The binder, an antibody Fv, covers a surface of a UspA domain-containing protein from unclassified Candidatus Epulonipiscium where two helices lie beside strands and loops, with a hydrophobic patch among charged side chains.

Target: MKKVLVCITIQQNSKRLMDKGKEVATEFGAELHVLHIRMGATIFDTPTSHQLFEELFAYGSEIGGEVHFLCSSNVTKTISDFIKENKISHLVVGSTSQNASTVLEELQRKIKSLDEIIVVERAKV

Starting design: VH: QVQLQQSGPGLVKPSQTLSLTCTVAGGSDDDSIYLWSWIRQPAGKGLEWIGRISEGGRTNYNPSLKSRVTISVDTSKNQFSLRLSSVTAEDTAVYYCARADFLNSLDDYAMIVWGKGTTVTVSS VL: AIRMTQSPSSLSASVGDRVTITCQASQDIDDALNWYQQKPGKAPKLLIYVANNLHTGVPSRFSGSGFGTDFTFTISSLQPEDIATYYCQQSFSLPLTFGQGTKLEIK

Numbering runs sequentially along each chain, not by an antibody scheme. All structures and binding outcomes here are computed, not measured.

The first design is heavy-chain I33Y with light-chain S91F. I33 sits against target T76, E106, L107 and K110, while S91 grazes target N99. The predicted binding outlook is negative, so the starting design remains the parent. Y33 keeps the same neighbors, but nearby backbone hydrogen bonds to target K110 and S80 disappear. Either ring may be too bulky.

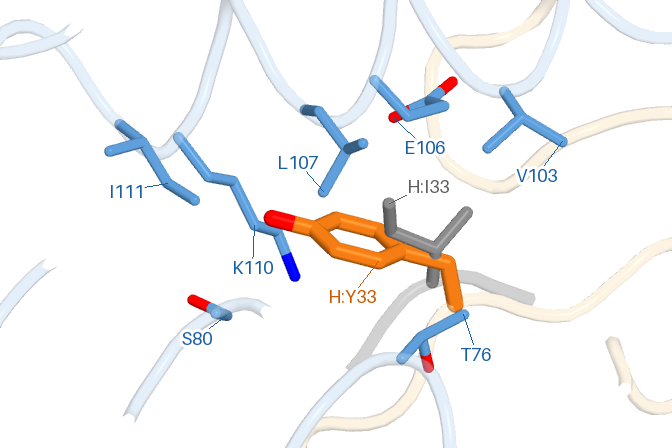
Heavy-chain I33Y near target T76, E106, L107 and K110, with the old side chain gray, the new one orange and target residues blue. In every panel, a dashed line is a polar contact in that particular model; the discussion ignores those that don't recur across predictions.

Heavy-chain D31T/S32G changes an aspartate that salt-bridges target K84, close to target D81, and a serine hydrogen-bonded to target N74. With this pair, predicted binding is about as tight, and the parent stays. T31 gives up both attraction and repulsion, which may cancel, and G32 makes a backbone hydrogen bond to target K110.

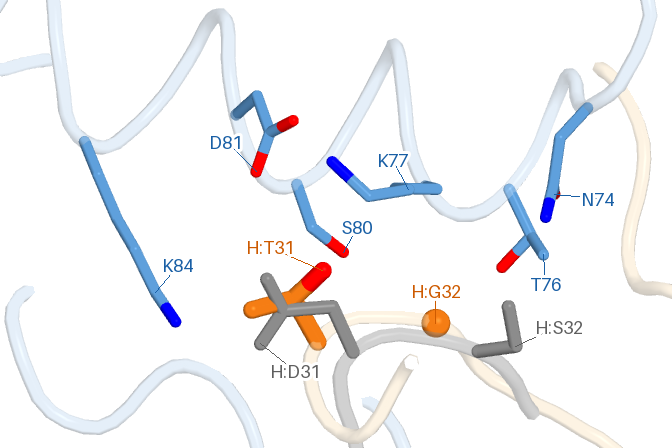
Heavy-chain D31T/S32G beside target N74, S80, D81 and K84.

Heavy-chain E55D shortens an acid that bridges target R109 and K110, near the like-charged E106. The computed effect on binding is neutral, and the mutation is not kept. The pose shifts and D55 pairs only with K110, which apparently suffices.

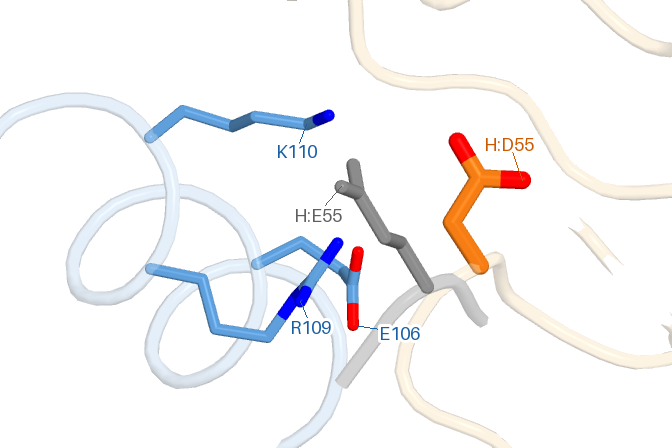
Heavy-chain E55D with target E106, R109 and K110.

Heavy-chain E55Y/L106F comes with light-chain L94R. Besides that same acid, it replaces L106, which rests on target I79, V93 and V103, and L94, which touches target N99. I'd call it a heavy loser for predicted binding, and it is dropped. The binder moves, Y55 finds no stable partner, F106 reaches target L104 and L107, and R94 turns to target Q98. Lost salt bridges or added bulk could be responsible.

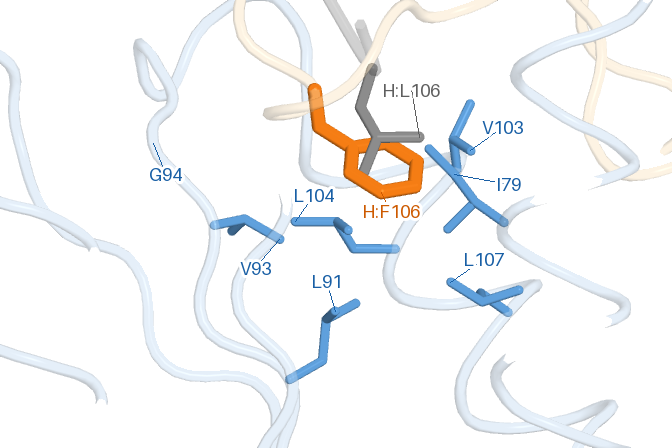
Heavy-chain L106F among target I79, V93, L104 and L107.

Next is heavy-chain R58K/N104H with light-chain F92I. R58 touches target T102 and bridges E105; N104 skims target T9, I37, M39 and V75; F92 brushes target S97, Q98 and K124. The design is predicted only to match the parent, which stays. K58 preserves the salt bridge, H104 meets target T9 and I92 remains peripheral, so the chemistry changes little.

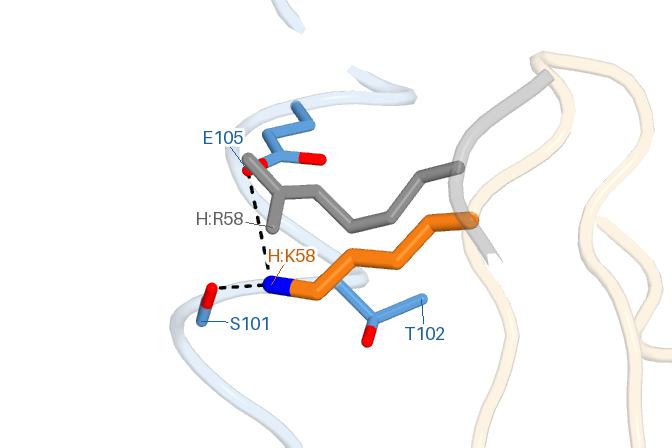
Heavy-chain R58K beside target S101, T102 and E105.

Heavy-chain D30N/S32D/S54R alters residues hydrogen-bonded to target K110 (through D30's backbone), N74 and E106, respectively. The computed outlook is strongly negative, and the parent stands. The complex cannot be modelled reliably, so there are no contacts to explain the loss.

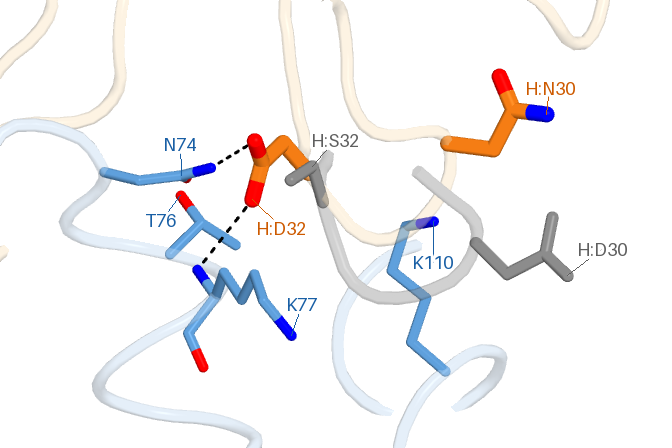
Heavy-chain S32D and D30N near target N74, K77 and K110.

In heavy-chain L103I/N104F, the leucine lies against target M39 and the asparagine is only loosely engaged. With these mutations, the binder is expected to hold about as tightly, and neither is kept. F104 nestles among target I8, T9, H36, I37 and V75, but I103 loosens from M39, perhaps offsetting that burial.

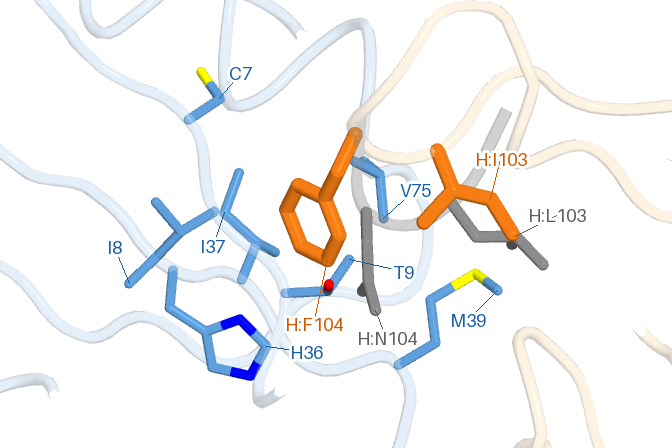
Heavy-chain L103I/N104F, with the old binder laid onto the new pose, near target T9, I37, M39 and V75.

Heavy-chain L106I rebranches the side chain on target I79, V93 and V103. Its predicted effect is neutral, so leucine stays. I106 trades target I79 for L104, suggesting that this patch accepts either aliphatic shape.

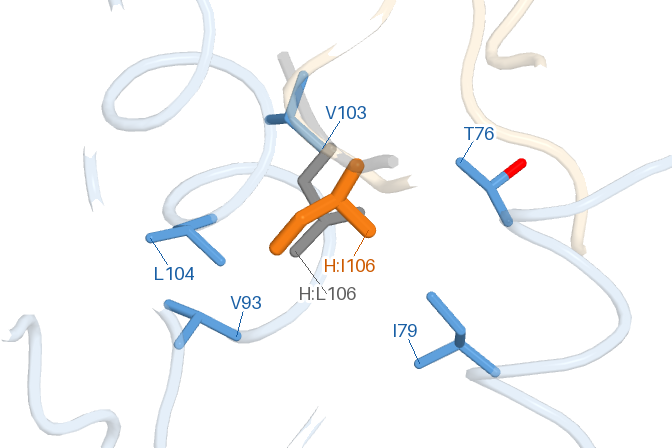
Heavy-chain L106I among target I79, V93, V103 and L104.

Heavy-chain S32G with light-chain F92L replaces the serine bonded to target N74 and the ring hovering by target S97 and Q98. I'd call this a predicted winner, and it becomes the parent. In a shifted pose, G32's backbone bonds to target K110, while L92 settles against target T96 and makes a backbone hydrogen bond to N99. Heavy-chain Y34 also reaches target T76. S32G gave no gain alongside D31T, so the leucine may matter, but neither mutation is tested alone.

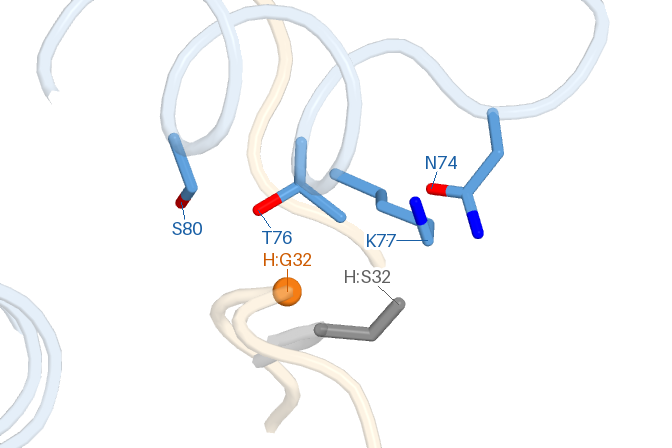
Heavy-chain S32G near target N74, T76, K77 and S80.

Heavy-chain Y34L removes a tyrosine that now hydrogen-bonds to target N74 and leans on T76. The parent is predicted to remain the better binder and is retained. L34 makes no lasting contact, probably because it lacks both the reach and the hydroxyl.

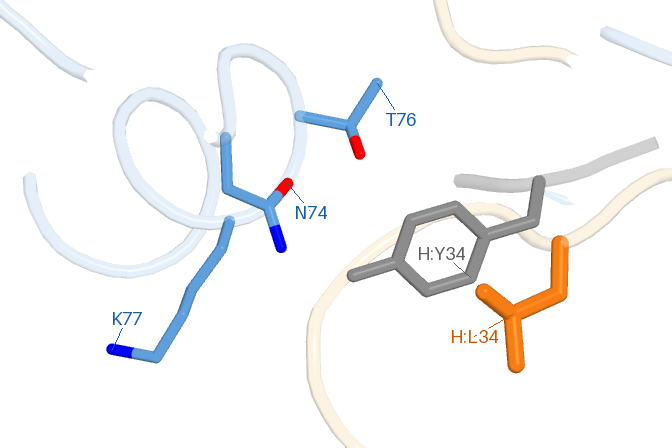
Heavy-chain Y34L beside target N74, T76 and K77.

Heavy-chain E55D/N104G/Y109V changes the acid bridging target R109 and K110, an asparagine now bonded to the backbone of target I37, and a tyrosine against target V103. The predicted outlook is positive, and all three carry forward. D55 holds K110, while G104 and V109 make only glancing contact. Heavy-chain F102 gains a backbone hydrogen bond to target T76, and heavy-chain S105 bonds to the backbone of target G94. Since E55D alone was neutral earlier, I suspect the smaller residues let CDR-H3 seat better.

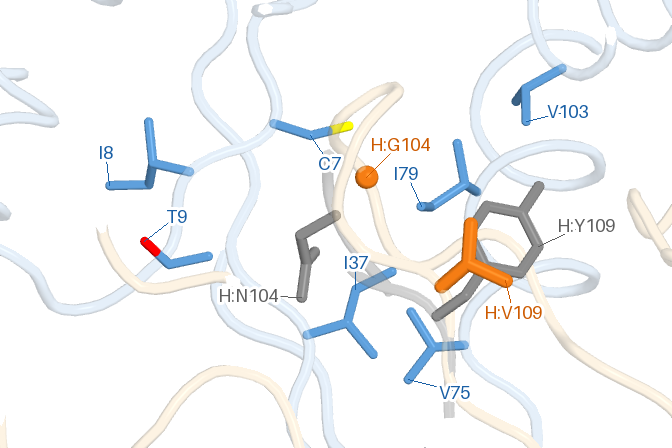
Heavy-chain N104G/Y109V near target C7, I37, I79 and V103.

Light-chain Y49V replaces a framework tyrosine that touches target M39 and hydrogen-bonds to its backbone. With valine, predicted binding is tighter, and this becomes the parent. V49 keeps the nonpolar contact without the hydrogen bond, while light-chain N52 and N53 gain bonds to target R38 and I37, respectively. Removing the ring probably lets CDR-L2 approach that strand.

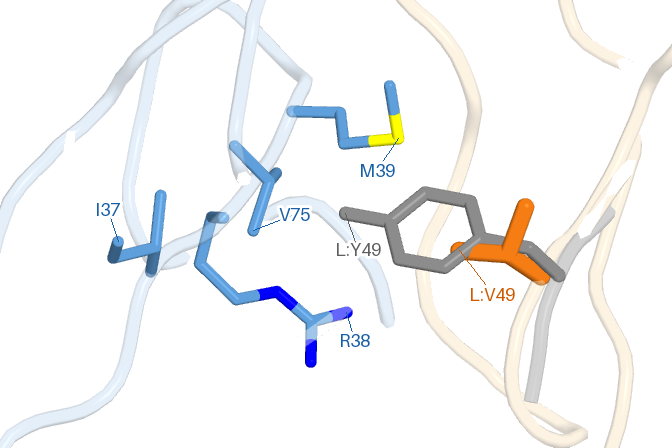
Light-chain Y49V beside target I37, R38 and M39.

Light-chain N53L/S91A changes an asparagine that touches target R38 and bonds to the backbone of I37 and M39, and a serine whose backbone bonds to target N99. The computed effect on binding is detrimental, so the parent stays. A91 keeps its bond, but L53 merely contacts target T9, and light-chain N52 loses its bonds to target I10 and R38. The missing amide is the likelier cause, though it is not isolated.

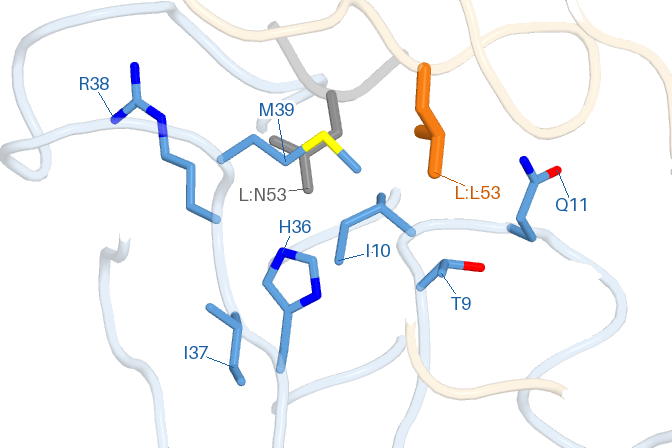
Light-chain N53L near target T9, I37, R38 and M39.

Heavy-chain F102L replaces a ring lodged among target T76, I79, V103 and L107. I'd call it a major loser for predicted binding, and it is rejected. L102 retains only V103, the pose shifts, and CDR-H1 loses contacts with target T76, K77 and K84. The ring seems to anchor the binder between the helices.

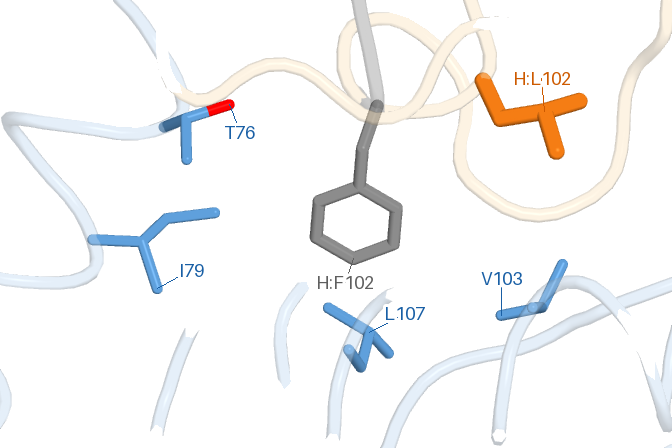
Heavy-chain F102L among target T76, I79, V103 and L107.

The best design carries heavy-chain S32G/E55D/N104G/Y109V and light-chain Y49V/F92L. It has a confidently modelled interface and is predicted to bind far better than the start.

Final design: VH: QVQLQQSGPGLVKPSQTLSLTCTVAGGSDDDGIYLWSWIRQPAGKGLEWIGRISDGGRTNYNPSLKSRVTISVDTSKNQFSLRLSSVTAEDTAVYYCARADFLGSLDDVAMIVWGKGTTVTVSS VL: AIRMTQSPSSLSASVGDRVTITCQASQDIDDALNWYQQKPGKAPKLLIVVANNLHTGVPSRFSGSGFGTDFTFTISSLQPEDIATYYCQQSLSLPLTFGQGTKLEIK

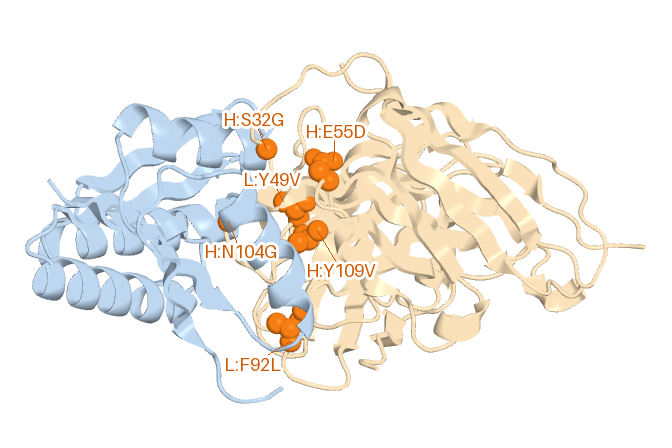
The whole final complex, with the target pale blue, the binder pale orange and side chains that differ from the start as orange spheres.

For this target, the predictions favor a hydrophobic center, with phenylalanine at heavy-chain 102 between the helices and leucine or isoleucine at heavy-chain 106 against target V93 and V103. Around it, they favor tyrosine at heavy-chain 34 for target N74 and T76, an acid at heavy-chain 55 for target K110, a base at heavy-chain 58 for target E105, and asparagine at light-chain 53 for the backbone around target I37. Valine is preferred to tyrosine at light-chain 49. Smaller residues at heavy-chain 32, 104 and 109 and light-chain 92 are favored too, though only tested in combinations. The predictions argue against swapping the anchoring rings or the backbone-binding amide for leucine and, less certainly, against adding rings at heavy-chain 33, 55 or 106 or light-chain 91.